Researcher: The target is a ferredoxin from an unclassified Verrucomicrobiota bacterium: MADKNSKQPLNVPGAWYVDTTCTMCRTCLEEAPNLLKTNDDETAVYFVKQPEGDAETAAAQRSMEVCPTLAIANDGCDSCQTRQMTQKYFLSNLLFLASF

The starting nanobody, numbered sequentially along the chain: QVQLVESGGGSVQAGGSLRLSCAASGRTDSIISDAWFRQAPGKERENVAVINLIRGTIYYAESVKGRFTISRDNAKNTVYLQMNSLKPEDTAVYYCAAYVLTRYYSSGRKIEDYWGQGTQVTVSS

Predicted structure:
Amino acid sequence: MADKNSKQPLNVPGAWYVDTTCTMCRTCLEEAPNLLKTNDDETAVYFVKQPEGDAETAAAQRSMEVCPTLAIANDGCDSCQTRQMTQKYFLSNLLFLASF
Amino acid sequence: QVQLVESGGGSVQAGGSLRLSCAASGRTDSIISDAWFRQAPGKERENVAVINLIRGTIYYAESVKGRFTISRDNAKNTVYLQMNSLKPEDTAVYYCAAYVLTRYYSSGRKIEDYWGQGTQVTVSS
């Protein structure tokens, strides 16, 4: 639902981002206070940090799930997703070959 | 366009309960989320609860968790806030809001927010 071509400008690089439909409802700040911050004029939030480890990833997931405008997503890094898909494909082929 | 009408506000003693209603009319089929906000005198407006209709999720502000419940009657396009165990610090004007997806393009999407006029909740000691 969020548009990776319309990210808030202050998002740090990575898969997680806030797009320009953010309305400053602050639900995400409550769910992921270590990952998100308000911009200077308090019109939107942005990711100051990409989540690391299970706890931060769960907090980011909750912030995405409760956002009333669906302004949060994790598809903001095509190269990250491309690497993951290549790794999954490679592992699947190895397992298939091992069974013959 | 969406019109929102709040009702159910009033005065109550601490420990009491109130139920707020927010009836939506107009082009309600494009509503993607409903929310309750409140604003006490001299304070900024704060989010109280959100019901996300697309993801099926509910959010509560920490200050109201366990005391307030947001719910929705989809047939009536009406969102509710059940407020139990009320405290003087809950005194505020309560606003309902609806978030509407008005268009979707390959280059982005547009969200508009609609607000009721507010209903006063007063909780006395």

Modeller: Every structure and change in binding described here is a prediction, not a measurement.

Researcher: The binder's Thr57, in CDR2, touches target Glu65 and hydrogen-bonds to its backbone. How do you rate T57L?

Modeller: Very harmful, most likely, so Thr57 stays. The variant has no reliable predicted placement on the target. Leucine is larger and lacks a hydroxyl, which may not suit this polar spot.

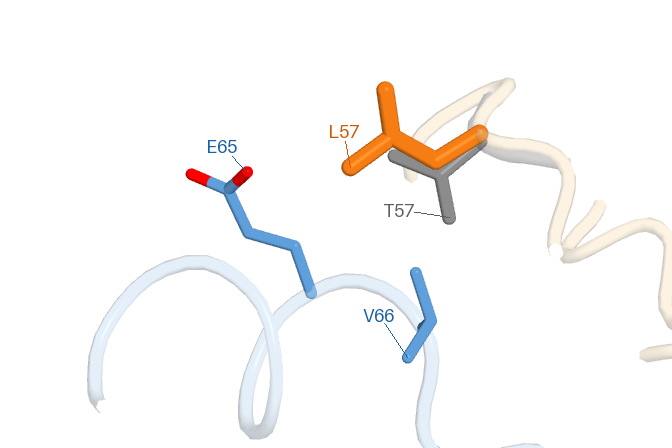
T57L near target Glu65 and Val66, with the old side chain gray, the new one orange and target residues blue. The close-ups each come from a single predicted structure, whose polar contacts are dashed; a bond that most other predictions lack is treated as absent in the text.

Researcher: In CDR3, Arg109 forms a salt bridge with target Asp19, hydrogen-bonds to Thr21 and the backbones of Met1, Thr69 and Leu70, and rests against Met1, Thr21 and Leu70. Does R109K help or harm?

Modeller: It is predicted to help, and this variant becomes the parent. Lysine keeps all those polar partners while packing only against Thr21. Its compact amine may fit among them more easily than arginine's broad guanidinium.

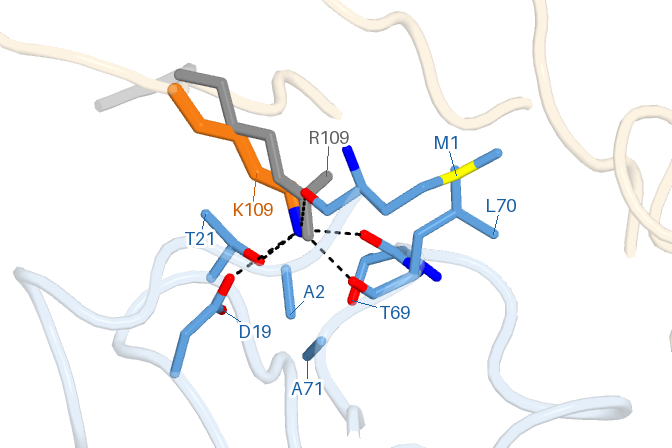
R109K with target Met1, Asp19, Thr21, Thr69 and Leu70.

Researcher: CDR3's Tyr99 lies against target Pro68 and Thr69. How would Y99M change the interaction?

Modeller: It is expected to weaken it, so Tyr99 stays. Methionine reaches both residues, so the contacts don't explain the loss. A rigid ring may cover them better than a flexible chain.

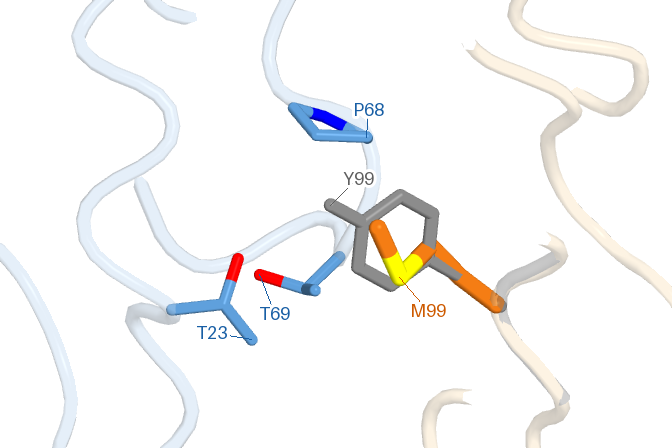
Y99M near target Pro68 and Thr69, with the old binder laid onto the new pose.

Researcher: In CDR2, Ile54 touches target Leu70, and Arg55 touches Met64, Glu65 and Leu70. If we make I54V and R55K, do we lose affinity?

Modeller: No, predicted affinity holds about level, and the parent stands. Valine still meets Leu70, while lysine keeps Glu65 and Leu70 but loses Met64. Together, these conservative changes seem tolerated.

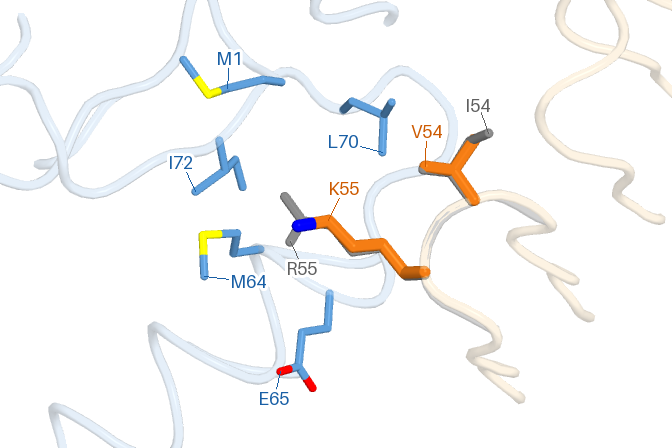
I54V and R55K near target Met64, Glu65 and Leu70.

Researcher: Characterise Y99I with K109W, replacing the ring against target Pro68 and Thr69 and the lysine paired with Asp19.

Modeller: Strongly unfavourable: predicted binding suffers, no dependable complex emerges, and both are discarded. Tryptophan cannot form the salt bridge and isoleucine lacks the flat ring, but their effects cannot be separated.

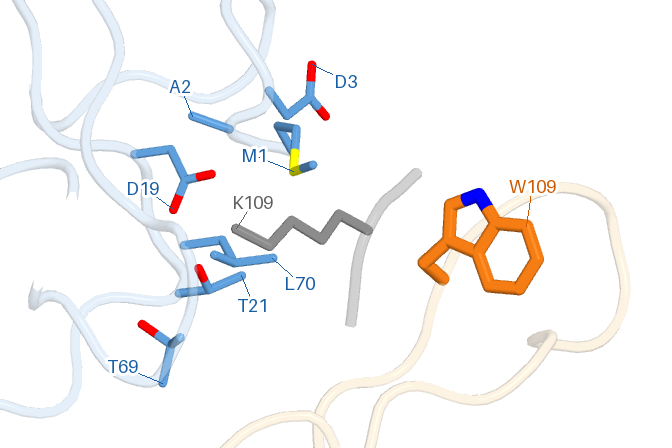
K109W near target Asp19, Thr21 and Thr69, with the variant laid onto the parent's pose.

Researcher: CDR2's Tyr59 spans target Thr27, Glu30, Glu31 and Val66, hydrogen-bonding to Glu30. Does Y59N reduce the binder's hold?

Modeller: Yes, the modelled hold is greatly reduced, so Tyr59 is retained. Asparagine touches only Val66, and is probably too short to reach the helix carrying the two glutamates.

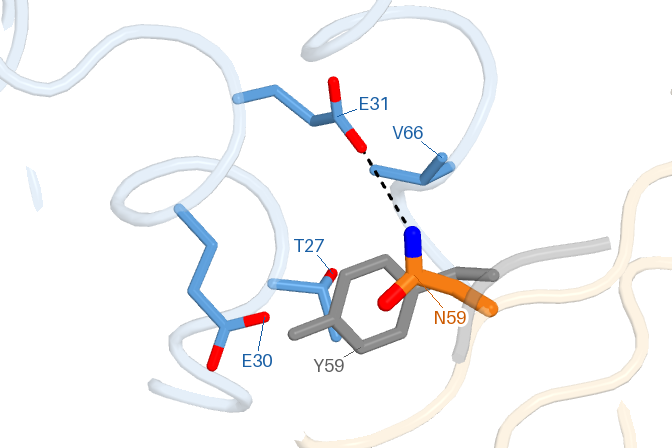
Y59N with target Thr27, Glu30, Glu31 and Val66.

Researcher: Rate R55Y, where the binder's arginine lies along target Met64, Glu65 and Leu70.

Modeller: Beneficial, most likely, giving a new parent. Tyrosine meets the same three residues, and the binder's Tyr104 gains contact with target Met1. A ring may cover the hydrophobic Met64 and Leu70 better, and a positive charge appears unnecessary despite nearby Glu65.

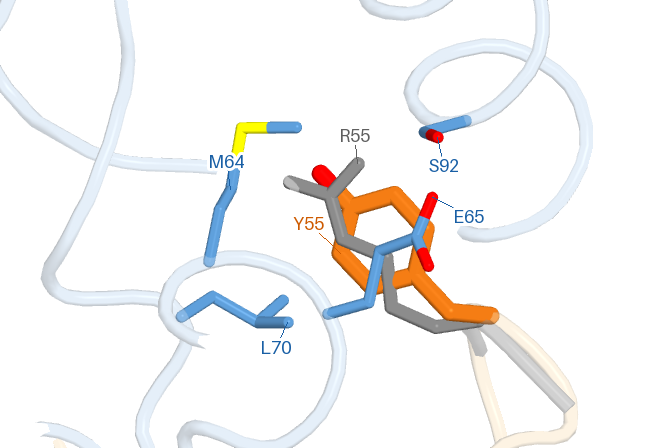
R55Y near target Met64, Glu65 and Leu70, with the old binder laid onto the new pose.

Researcher: Next door, Ile54 touches target Leu70. Does I54S help or harm?

Modeller: Neither, really, by prediction, so Ile54 stays. Serine still reaches Leu70, although the binder's Tyr104 loses target Met1. Position 54 seems not to need hydrophobic bulk.

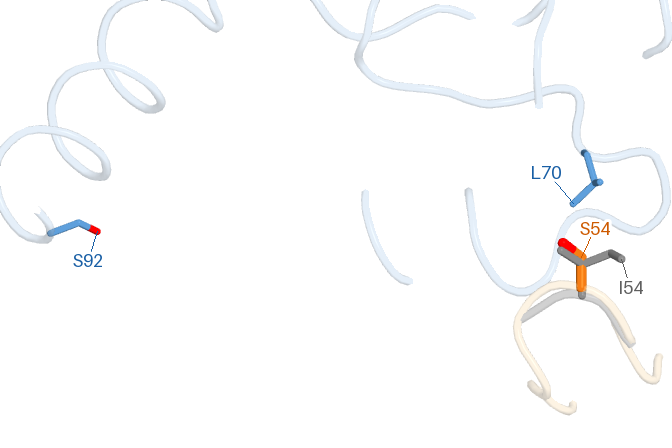
I54S near target Leu70 and Ser92.

Researcher: CDR1's Ser30 has no consistent target contact. How would S30D change the interaction?

Modeller: It likely wouldn't, and the parent stands. Aspartate finds no partner either, so its charge probably faces solvent. The binder's Tyr104 again leaves target Met1 at no apparent cost.

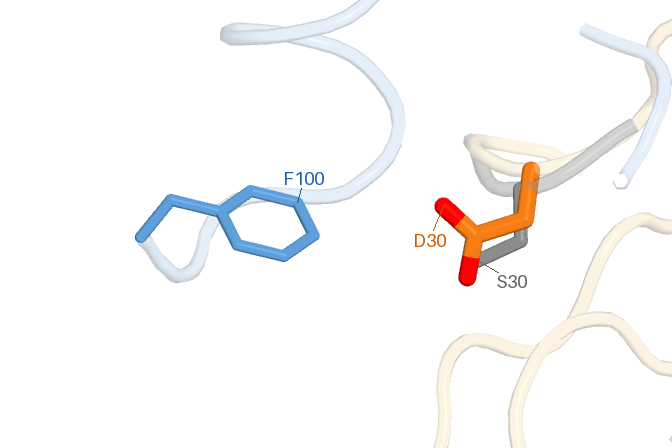
S30D with target Phe100.

Researcher: The binder's Thr57 bonds to the backbone of target Glu65, and Tyr59 spans Thr27, Glu30, Glu31 and Val66. With T57S and Y59H, do we lose affinity?

Modeller: No, we are predicted to gain it, and both enter the parent. Serine hydrogen-bonds to Glu65's side chain, and the binder's Asn52 now also leans on that glutamate. Histidine keeps all four neighbours and hydrogen-bonds to both Glu30 and Glu31. Polar groups well placed for these carboxylates may explain the gain, though neither substitution can be credited alone.

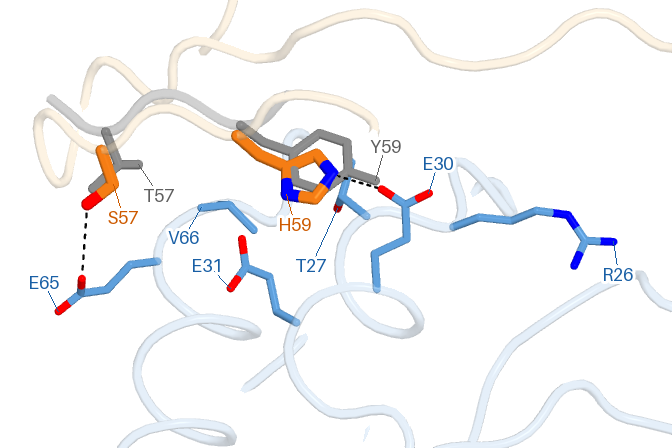
T57S and Y59H with target Thr27, Glu30, Glu31, Glu65 and Val66.

Researcher: CDR2's Asn52 hydrogen-bonds to the backbones of target Glu65 and Cys67, while Lys109 pairs with Asp19. Characterise N52R with K109R.

Modeller: Very unfavourable for predicted binding, so neither is kept. Arg109 restores its original contacts. Arg52 adds a bond to the backbone of target Met64 and presses against Val66, Cys67, Pro68 and Leu70. However, the binder's Ile54 loses Leu70, Tyr55 loses Met64 and Glu65, and Glu44 approaches the like-charged target Glu42. Arg52 may crowd out its neighbours, but arginine was already the poorer option at 109, so both could contribute.

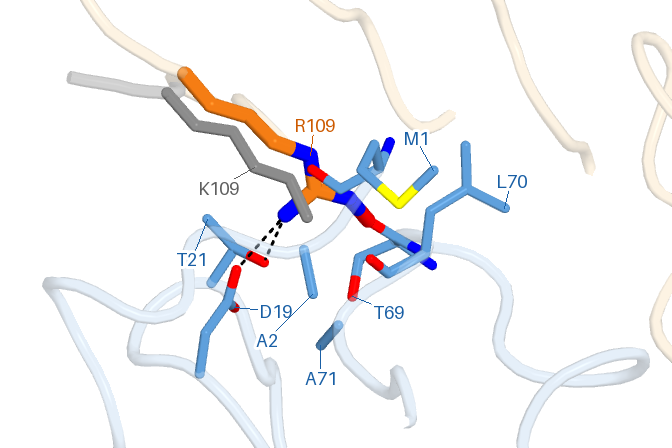
K109R with target Met1, Asp19, Thr21, Thr69 and Leu70.

Researcher: In CDR3, Ser107 has no lasting target contact, and Ile111 touches target Thr21 and Thr69. Do S107G and I111V loosen the hold?

Modeller: No, the computed hold is essentially unaffected, and the parent remains. Glycine makes no steady contact, and valine reaches both threonines, so isoleucine's extra carbon seems dispensable.

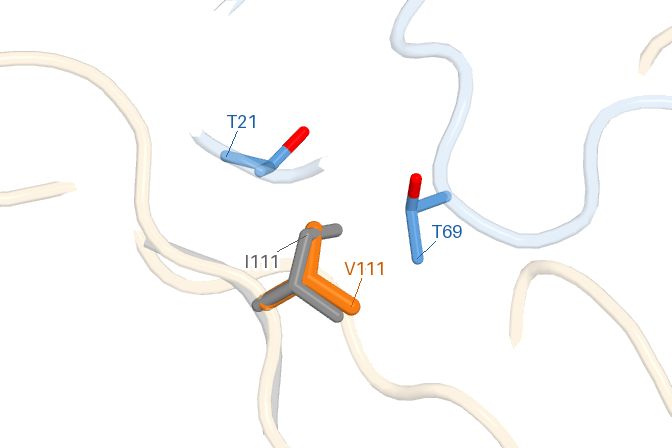
I111V beside target Thr21 and Thr69.

Researcher: Rate I111V, beside those same threonines, paired with D34M in CDR1, where aspartate makes no steady contact.

Modeller: Neutral, most likely, so neither is adopted. Valine keeps both contacts, and methionine gains none, which probably leaves the interface much as it was.

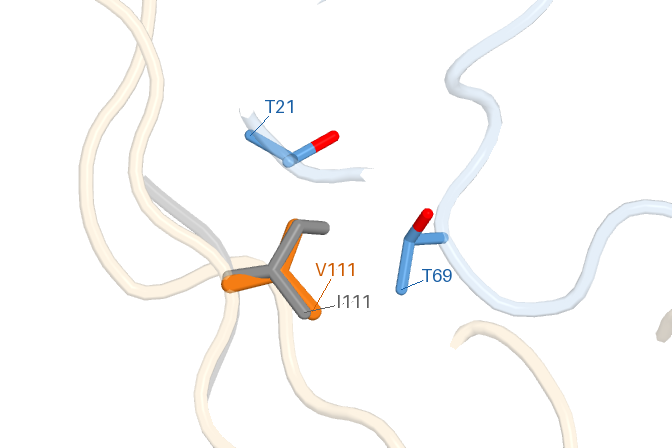
I111V with target Thr21 and Thr69.

Researcher: The binder's Lys109 bonds to target Asp19, Thr21 and the backbones of Met1, Thr69 and Leu70. Does K109Y help or harm?

Modeller: It harms predicted binding severely, so Lys109 stays. Tyrosine loses that whole network and touches target Leu94 instead. The binder's Ile32 also loses Thr69, and Ile111 loses Thr21. An uncharged ring apparently cannot replace a cation among these oxygen atoms.

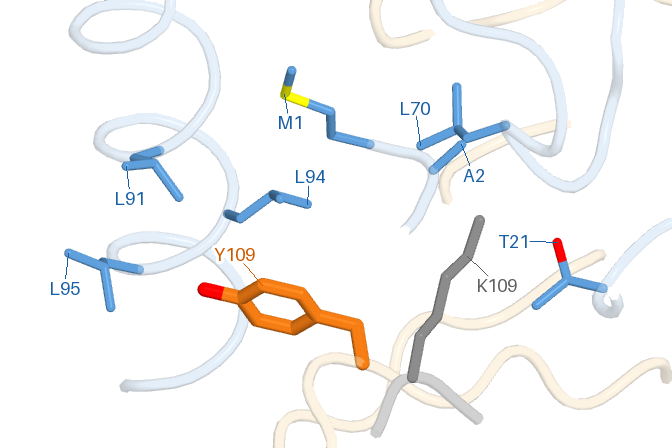
K109Y with target Met1, Thr21, Leu70 and Leu94.

Researcher: CDR3's Tyr104 only grazes target Met1. How would Y104W change the interaction?

Modeller: Little change is expected, and Tyr104 stays. Tryptophan makes no stable contact, which suggests this position is peripheral.

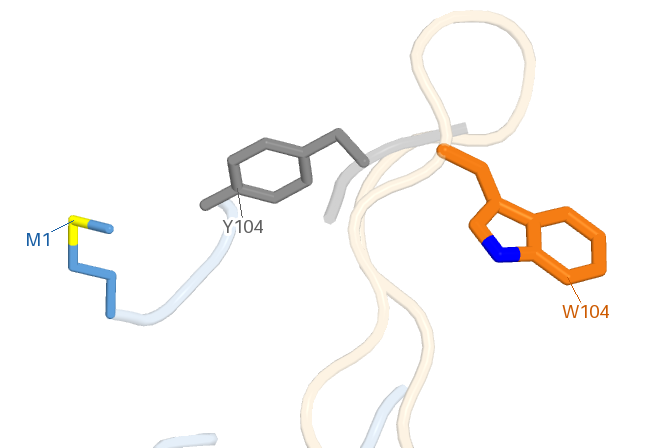
Y104W with target Met1.

Researcher: CDR2's Leu53 makes no regular target contact, and Ile111 meets target Thr21 and Thr69. With L53F and I111V, do we lose affinity?

Modeller: No, predicted affinity is about the same, and the parent is unchanged. Valine again keeps both threonines, while phenylalanine seems to find nothing to engage.

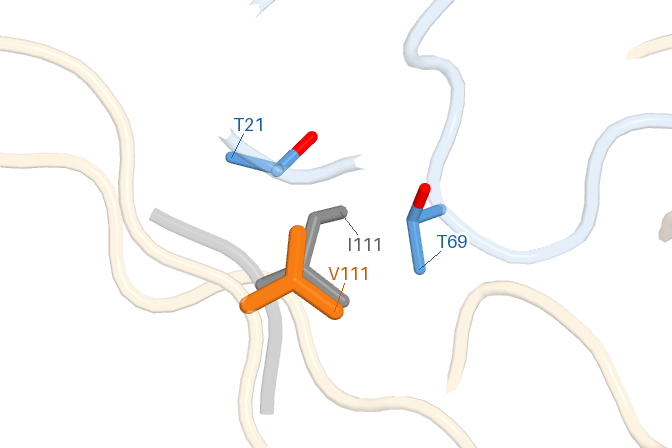
I111V next to target Thr21 and Thr69.

Researcher: Which design is best overall?

Modeller: The one carrying R55Y, T57S, Y59H and R109K, predicted to bind far better than the start, with a confidently modelled interface: QVQLVESGGGSVQAGGSLRLSCAASGRTDSIISDAWFRQAPGKERENVAVINLIYGSIHYAESVKGRFTISRDNAKNTVYLQMNSLKPEDTAVYYCAAYVLTRYYSSGKKIEDYWGQGTQVTVSS

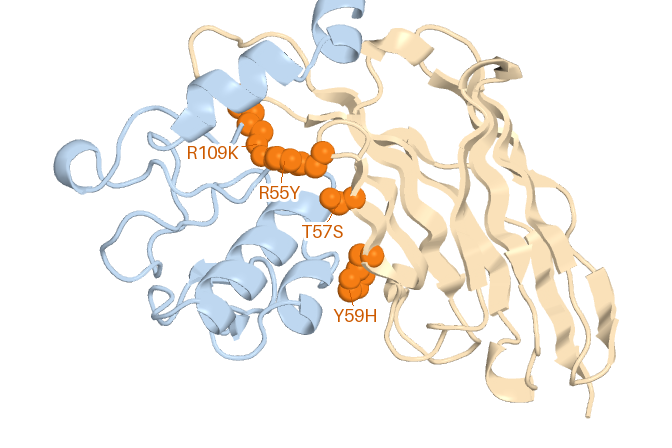
The final complex, with the target pale blue, the binder pale orange and side chains that differ from the start as orange spheres.

Researcher: What does this target want from a binder?

Modeller: The predictions favour a cation at binder position 109, preferably lysine, to meet target Asp19, Thr21 and nearby backbone oxygens. In CDR2, they favour tyrosine at 55 over target Met64 and Leu70, a small hydroxyl side chain at 57 beside Glu65, and a hydrogen-bonding ring at 59 that reaches Glu30 and Glu31, with serine and histidine the best pair tried. They also favour keeping the binder's Tyr99 against target Pro68 and Thr69, and probably Asn52 against the backbones of Glu65 and Cys67.

Binder positions 54 and 111 tolerate smaller residues, and the changes tried at 30, 34, 53, 104 and 107 appear to matter little. The predictions argue against aromatics at 109, leucine at 57, asparagine at 59, methionine at 99 and, less certainly, arginine at 52.